How does a small helical protein grip a surface where positive charges sit beside oily and aromatic side chains? That is the problem this site on an NTR domain-containing protein from Dreissena polymorpha poses for a 64-residue minibinder. All structures and outcomes here come from computation, not experiment.

Target: MNIANVLLALSAGFFWYGEACRCGIVEERDRYCRAEWAMIGNVVSSTVVGNERIYTVIVRLSLKGNTGYAPVQVYTPTEGSVCGVTLDVNKNYLLAGSYLEKRLHLGLCSIAREMTRKEVYIYSPPYC

Starting binder: QEEFDEDYFLRNLHFGFNRYPRNDFLKDLKEFLEEDEDDEDDEEFEKRMKKYYRKFLKFVKENQ

Folding the sequences together gives this model.
Amino acid sequence: MNIANVLLALSAGFFWYGEACRCGIVEERDRYCRAEWAMIGNVVSSTVVGNERIYTVIVRLSLKGNTGYAPVQVYTPTEGSVCGVTLDVNKNYLLAGSYLEKRLHLGLCSIAREMTRKEVYIYSPPYC
Amino acid sequence: QEEFDEDYFLRNLHFGFNRYPRNDFLKDLKEFLEEDEDDEDDEEFEKRMKKYYRKFLKFVKENQ
């Protein structure tokens, strides 16, 4: 193994690493329609267990998927290279994501957009 | 339901708008909700929402 091959391998890995969190689905409508669940929720707390961040979310409005209206746990990776989502506590969000191991998961191509109180009333999900 | 319950309101608006898209009262209510109110603070917004909430409850009672 020569030094040139090692340097090329490291450079290639670095470039892919830098692009790992880019979603090819840009429009929110497409992200929403691909999502398995969606809600308008208020984030009340977060905690870290291992390499997962777990948000406790009050479900204000269930939009897609059967999330129910009891508080739920929403999971996301803690590491930036695995495309975790950061949410602020005591904020309302439009959240949309996938199920991973039967858990609500936020990651690549998820929706996590902060909403004002007025936006919560007027938001109309897209048709899919 | 007589006292302002914002989550109850939001959920019933969402249901009503989806289930009865051609209902005149609900269309008017949605249009009022979407109106841009100059310099409205949180207190003014809540007062406006409480007014709409009472109208919505009356609508529900008269149609259900």
């Amino acid at each position: 193994m020569n030094i040139a091959n090692v340097l090329l391998a490291l450079s290639a890995g670095f470039f892919w690493y830098g692009e790992a969190c880019r979603c090819g689905i840009v429009e929110e409508r497409d992200r929403y329609c691909r999502a398995e669940w969606a809600m308008i929720g208020n984030v009340v707390s977060s905690t870290v267990v291992g390499n997962e961040r777990i948000y406790t979310v009050i479900v204000r409005l269930s939009l897609k998927g059967n999330t129910g209206y009891a508080p739920v746990q929403v999971y996301t990776p803690t590491e930036g290279s695995v495309c975790g989502v950061t949410l602020d506590v005591n904020k309302n969000y439009l959240l949309a994501g996938s199920y991973l191991e039967k858990r609500l998961h936020l990651g690549l191509c998820s929706i996590a957009r902060e909403m004002t109180r007025k936006e919560v009333y007027i938001y109309s999900p897209p048709y899919c | 339901q007589e006292e302002f319950d914002e989550d109850y309101f939001l959920r019933n608006l969402h249901f009503g708008f989806n289930r009865y898209p051609r209902n005149d009262f609900l269309k008017d209510l949605k249009e009022f909700l979407e109106e841009d109110e100059d310099d409205e603070d949180d207190e003014e917004f809540e007062k406006r929402m409480k007014k709409y909430y009472r109208k919505f409850l009356k609508f529900v009672k008269e149609n259900q």

Initially, binder Glu6, Phe9, Leu10 and Leu13 in helix 1, with Phe45 and Met49 in helix 3, surround target Tyr121. Acidic binder residues pair with target Arg60, Arg117 and Lys118.

## Step 1: A longer acid

Does Asp42Glu damage the interface?

Result: No, predicted binding holds. The longer side chain in helix 3 turns a glancing contact with target Arg117 into a salt bridge, but brings no clear benefit and is not kept.

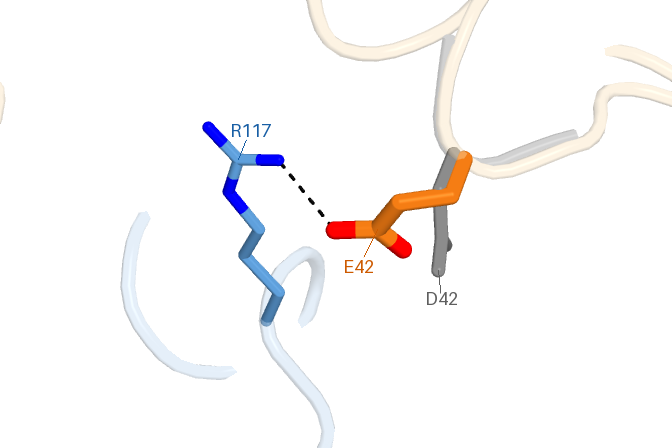
Asp42Glu, with the old side chain gray, the new one orange and target Arg117 blue. Each close-up shows one of several predicted models, with close polar atoms joined by dashes; a bond that most other predictions lack is treated as absent in the text.

## Step 2: An amide in helix 2

Is the Leu33Asn variant a weaker or stronger partner?

Result: Much weaker, in the prediction. Leucine only grazes target Lys118, Tyr121 and Ile122, and asparagine only Ile122. Such light contacts suggest that leucine may matter by supporting the binder's fold.

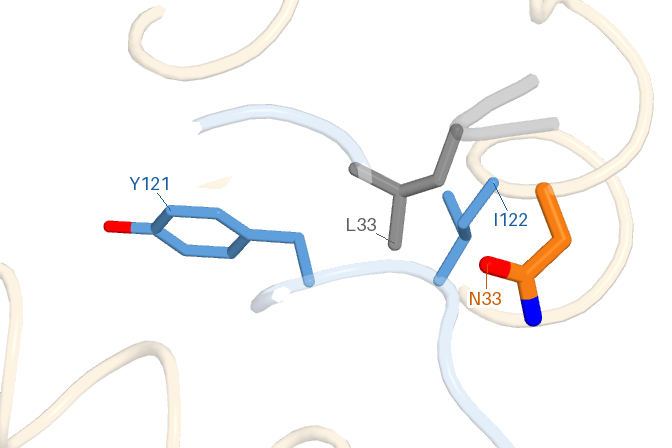
Leu33Asn beside target Tyr121 and Ile122.

## Step 3: A small hydroxyl

Does the Glu34Ser variant bind more tightly than the best design so far?

Result: No, about as tightly, as modelled. Both side chains rest against target Ile122 from helix 2, so the charge seems dispensable. Glutamate stays.

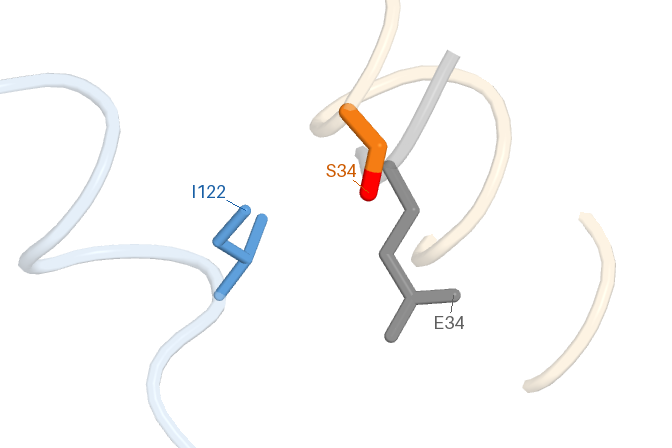
Glu34Ser beside target Ile122.

## Step 4: A ring in helix 1

Where does Leu10Tyr land relative to the best design so far?

Result: Far below it in predicted binding. Tyrosine keeps leucine's contacts with target Val120 and Tyr121 and adds Arg60, but binder Arg11 loses target Tyr69, and binder Asp36 its salt bridge to target Lys118. The bulky ring may shift the binder.

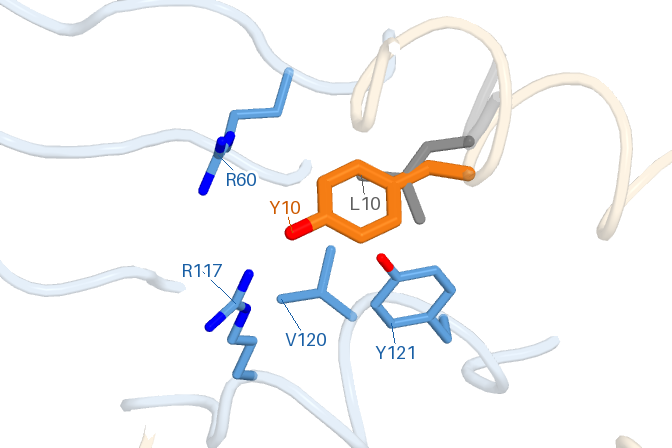
Leu10Tyr among target Arg60, Arg117, Val120 and Tyr121.

## Step 5: Threonine and two aromatics

Does Lys30Thr/Glu37Trp/Met49Tyr harm the interface?

Result: Yes, predicted binding suffers badly, and no reliable complex emerges. Binder Met49 lies against target Tyr121, where tyrosine might crowd it, though the other substitutions could contribute.

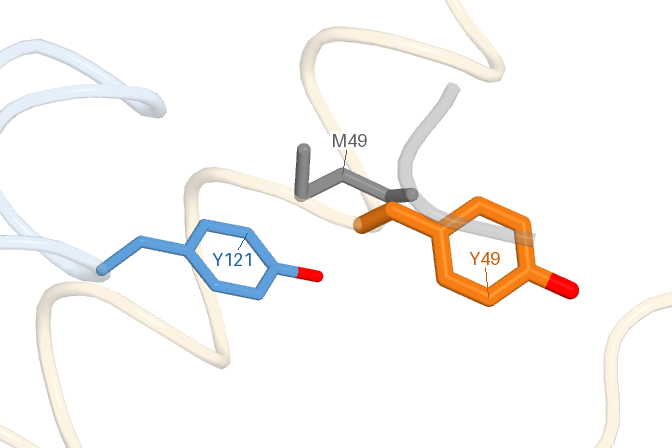
Met49Tyr overlaid on the earlier pose, beside target Tyr121.

## Step 6: Changing helices 2 and 3

Does Lys30Asp/Glu34Trp/Phe45Pro make a weaker or stronger partner?

Result: A far weaker one is predicted, with no dependable placement. Proline removes the ring that meets target Arg117, Lys118 and Tyr121 and may kink helix 3, but its effect is not isolated.

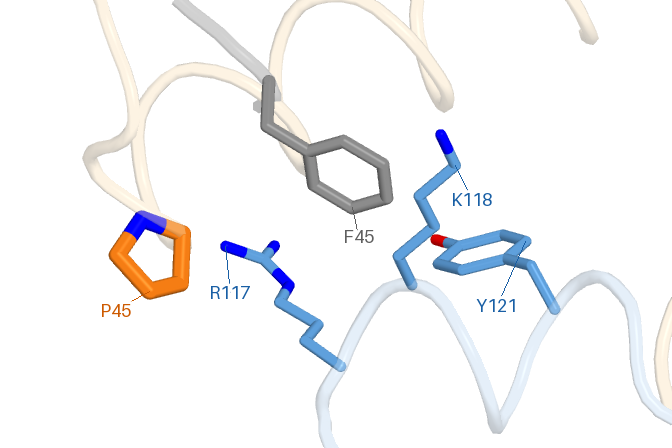
Phe45Pro overlaid on the earlier pose, with target Arg117, Lys118 and Tyr121.

## Step 7: A polar ring

Does Phe9His tighten binding?

Result: No, computed binding is much looser. Phenylalanine presses against target Tyr121, whereas the smaller, more polar histidine hardly reaches it. Contacts gained elsewhere apparently cannot replace that hydrophobic packing.

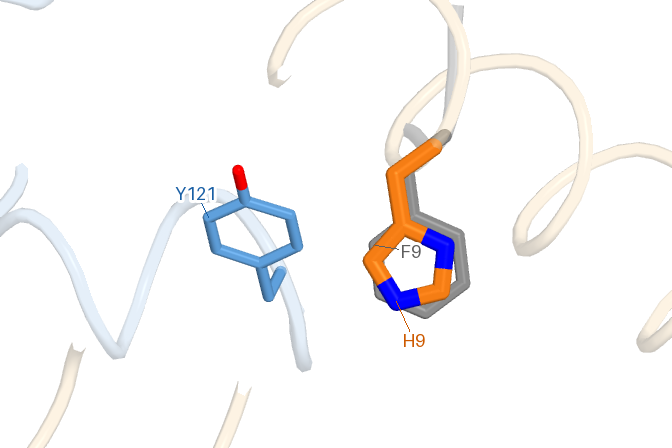
Phe9His beside target Tyr121.

## Step 8: Rearranging acids

Where does Asp42Glu/Phe45Glu/Glu46Ile land?

Result: Far below the best design so far, with no convincing predicted complex. Asp42Glu is harmless alone, so suspicion falls on losing binder Phe45's ring, binder Glu46's salt bridge to target Arg117, or both.

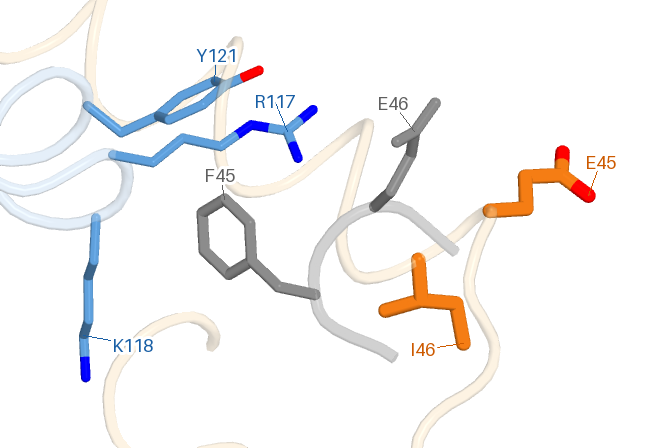
Phe45Glu/Glu46Ile overlaid on the earlier pose, with target Arg117, Lys118 and Tyr121.

## Step 9: The loop and helix 3

Does Glu35Val/Phe45His/Met49Phe damage the interface?

Result: Yes, severely in the prediction, leaving the binder's position uncertain. Binder Phe45 and Met49 both touch target Tyr121, so changing their polarity and shape together may spoil that fit.

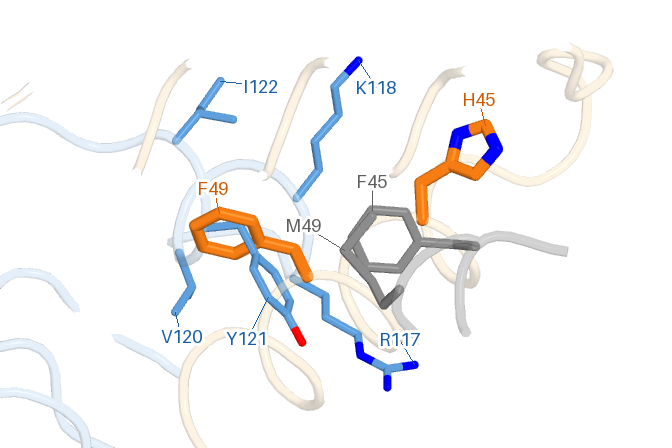
Phe45His/Met49Phe overlaid on the earlier pose, near target Arg117, Lys118 and Tyr121.

## Step 10: Trading ring and acid

Is Glu34Asp/Phe45Asp/Glu46Tyr a weaker or stronger partner?

Result: Much weaker, by computation, with no trustworthy pose. An acid at binder position 45 and a ring at 46 may reproduce neither the original packing nor the salt bridge at target Arg117.

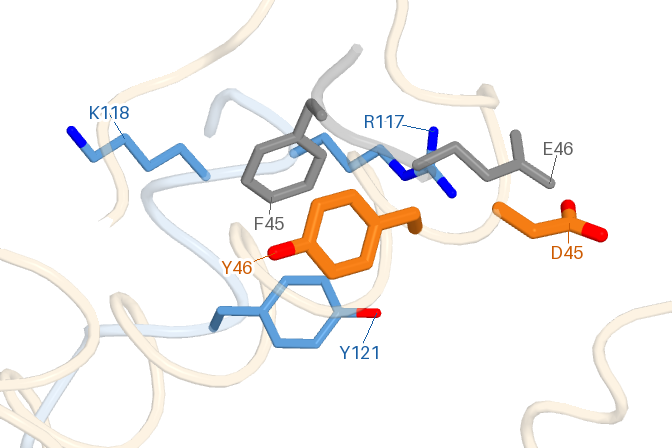
Phe45Asp/Glu46Tyr overlaid on the earlier pose, with target Arg117, Lys118 and Tyr121.

## Step 11: Smaller side chains

Does the His14Gln/Phe45Leu/Glu46Gly variant bind more tightly?

Result: No, less tightly, as modelled. Glutamine keeps target Leu61 but loses Pro125, leucine loses target Tyr121, and glycine gives up the salt bridge to target Arg117. Any of these could explain the drop, even though binder Asp42 now pairs with that arginine.

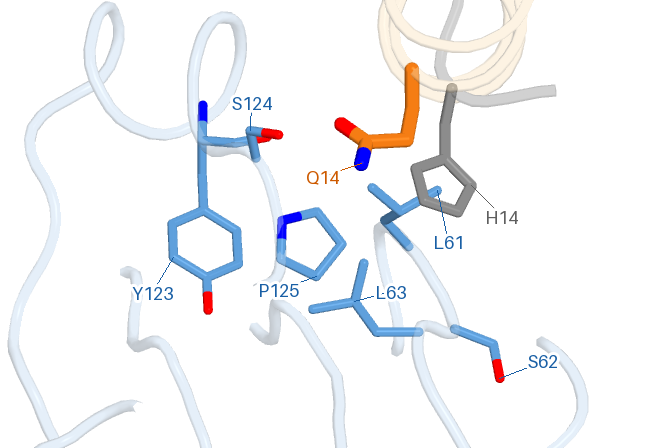
His14Gln near target Leu61, Tyr123 and Pro125.

## Step 12: Adding a hydroxyl

Where does Phe45Tyr stand against the best design so far?

Result: On par in predicted binding, and it is not kept. Tyrosine retains target Arg117 but not Lys118 or Tyr121, and salt bridges to Arg117 disappear. Binder Leu10's new contacts with target Arg60 and Leu61 may compensate.

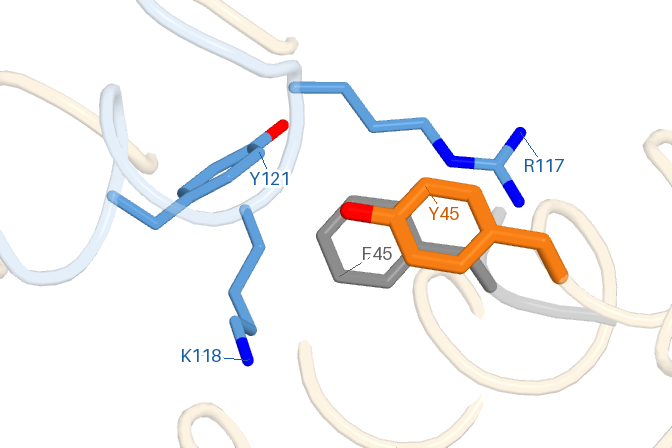
Phe45Tyr with target Arg117, Lys118 and Tyr121.

## Step 13: Moving a branch

Does Leu10Ile hurt the interface?

Result: No, it is predicted to benefit binding and is carried forward. Both isomers touch target Val120 and Tyr121, so the contacts explain little. Isoleucine may fit more snugly, and binder Arg48 no longer sits near the like charge of target Lys118.

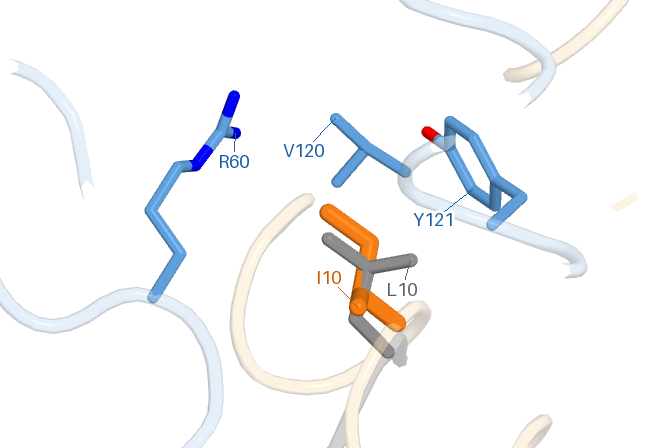
Leu10Ile with target Arg60, Val120 and Tyr121.

## Step 14: A shorter hydrophobe

Does adding Met49Val make a weaker or stronger partner?

Result: Apparently neither, in the model. Valine still reaches target Tyr121, suggesting that methionine's length is unnecessary, while binder Arg48 again approaches target Lys118. Methionine stays.

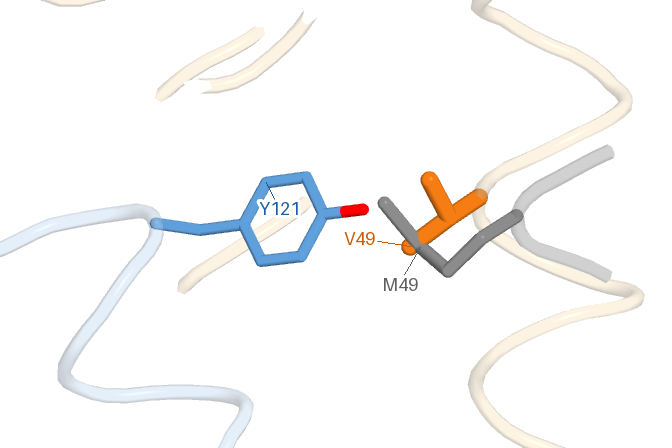
Met49Val beside target Tyr121.

## Step 15: One face of helix 1

Does Phe9Tyr/Ile10Met/Leu13Lys tighten binding?

Result: No, predicted binding is far looser, with no reliable arrangement. All three original residues contact target Tyr121, and adding a hydroxyl and a charge plausibly disrupts this oily face.

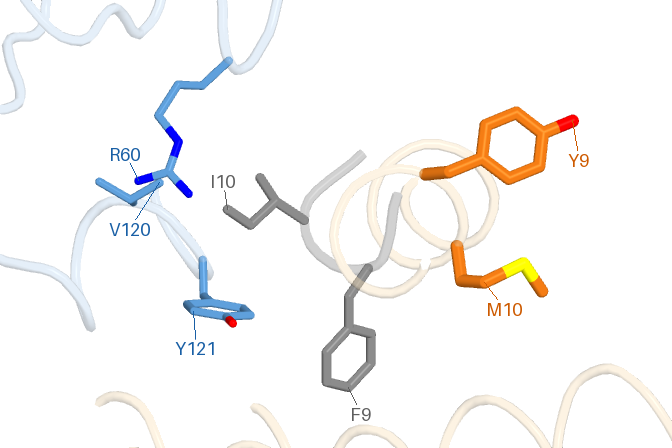
Phe9Tyr/Ile10Met overlaid on the earlier pose, with target Arg60, Val120 and Tyr121.

## Step 16: Changing charges

Where does Glu6Lys/Ile10Lys/Asn18Asp land?

Result: Far below the best design so far, without a credible computed pose. Binder Glu6 pairs with target Arg60 and Arg117, which lysine would probably repel, while binder Lys10 would bring charge to a hydrophobic contact.

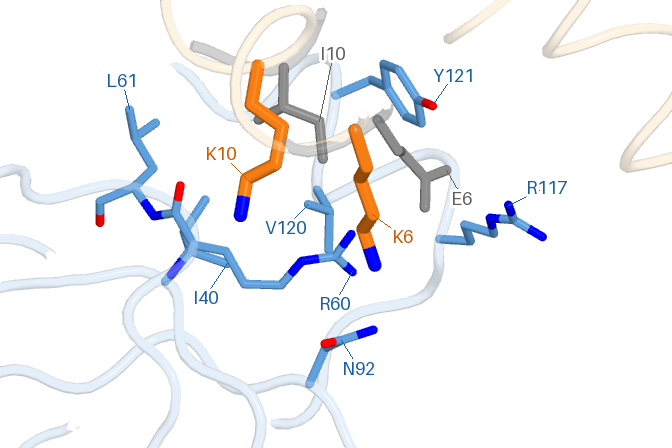
Glu6Lys/Ile10Lys overlaid on the earlier pose, near target Arg60, Arg117 and Tyr121.

## Step 17: Three hydrophobic replacements

Does Phe9Trp/Arg11Ile/Asp38Met damage the interface?

Result: Yes, predicted binding suffers greatly, and the pose is uncertain. Isoleucine cannot replace arginine's hydrogen bonds to the backbone of target Val59 and Arg60, and tryptophan may crowd target Tyr121.

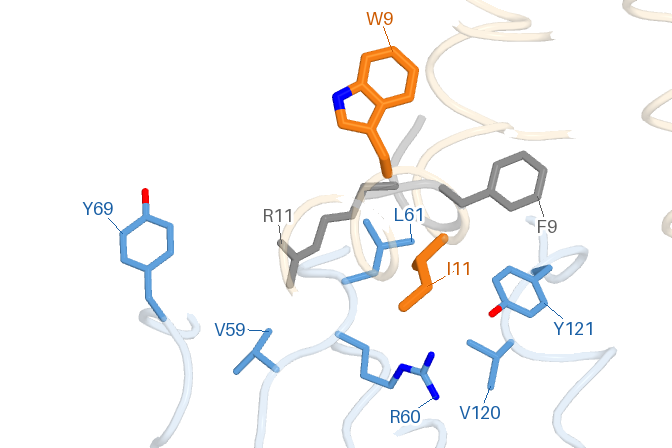
Phe9Trp/Arg11Ile near target Val59, Arg60, Tyr69 and Tyr121.

## Step 18: Two rings and an acid

Is Ile10Phe/Asp42Glu/Glu46Tyr a weaker or stronger partner?

Result: Far weaker, as computed, with no dependable complex. A ring at binder position 10 echoes step 4, though losing binder Glu46's salt bridge to target Arg117 may also matter.

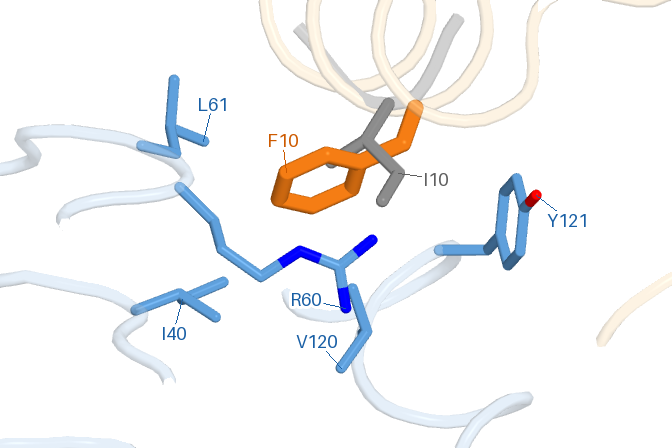
Ile10Phe near target Arg60, Leu61, Val120 and Tyr121.

## Step 19: Around the edges

Does the Phe17Leu/Arg22Glu/Glu37Asp variant bind more tightly than the best design so far?

Result: Yes, more tightly in the prediction, and all three substitutions are kept. In the binder's loop, Glu37 only brushes target Lys118, whereas Asp37 forms a salt bridge with target Arg117. Binder Leu17 skims target Ile122, and binder position 22 makes no lasting contact before or after.

Binder Phe32 and Leu33 now engage target Lys118, and binder Glu40 gains a backbone hydrogen bond with target Arg117. Meanwhile, binder Glu6 and Glu46 release that arginine, and binder Phe45 leaves target Tyr121. This rearrangement may explain the gain, but no single substitution can take the credit.

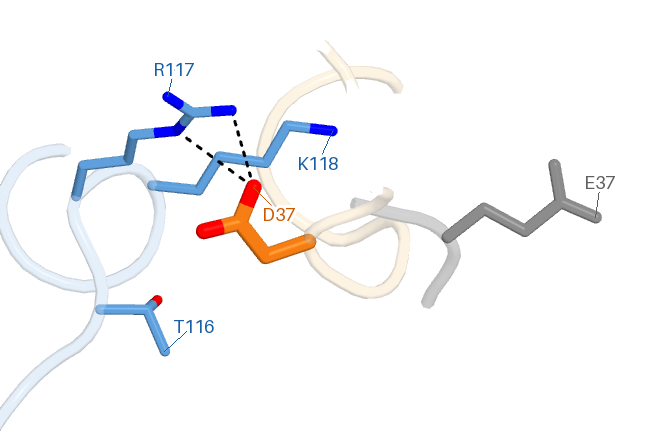
Glu37Asp with target Thr116, Arg117 and Lys118, the old binder overlaid on the new pose.

## What this target wants

The best design overall carries Leu10Ile/Phe17Leu/Arg22Glu/Glu37Asp. Its interface is confidently modelled, and it is predicted to bind better than the starting binder.

Final binder: QEEFDEDYFIRNLHFGLNRYPENDFLKDLKEFLEEDDDDEDDEEFEKRMKKYYRKFLKFVKENQ

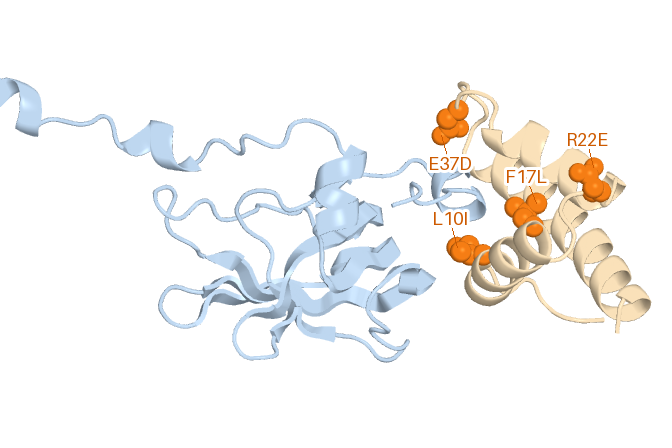
The final complex, with the target pale blue, the binder pale orange and the substituted side chains as orange spheres.

The predictions favor a hydrophobic cradle for target Tyr121, built from binder Phe9, Ile10, Leu13, Leu33 and Met49, with His14 alongside. Binder position 10 does best with isoleucine, and 49 accepts valine. Binder position 45, lying against target Arg117, accepts phenylalanine or tyrosine; other replacements fare poorly, though they appear only in combinations.

Around that cradle, the predictions favor acids facing the target's arginines: binder Glu6 and Asp7 for target Arg60, and binder Asp37 and Asp42 for target Arg117. Binder Arg11 adds hydrogen bonds to the target's backbone.

They argue against histidine at binder position 9, a bulky ring at 10 and asparagine at 33, and against changing several central contacts at once. An extra salt bridge alone does not guarantee better predicted binding.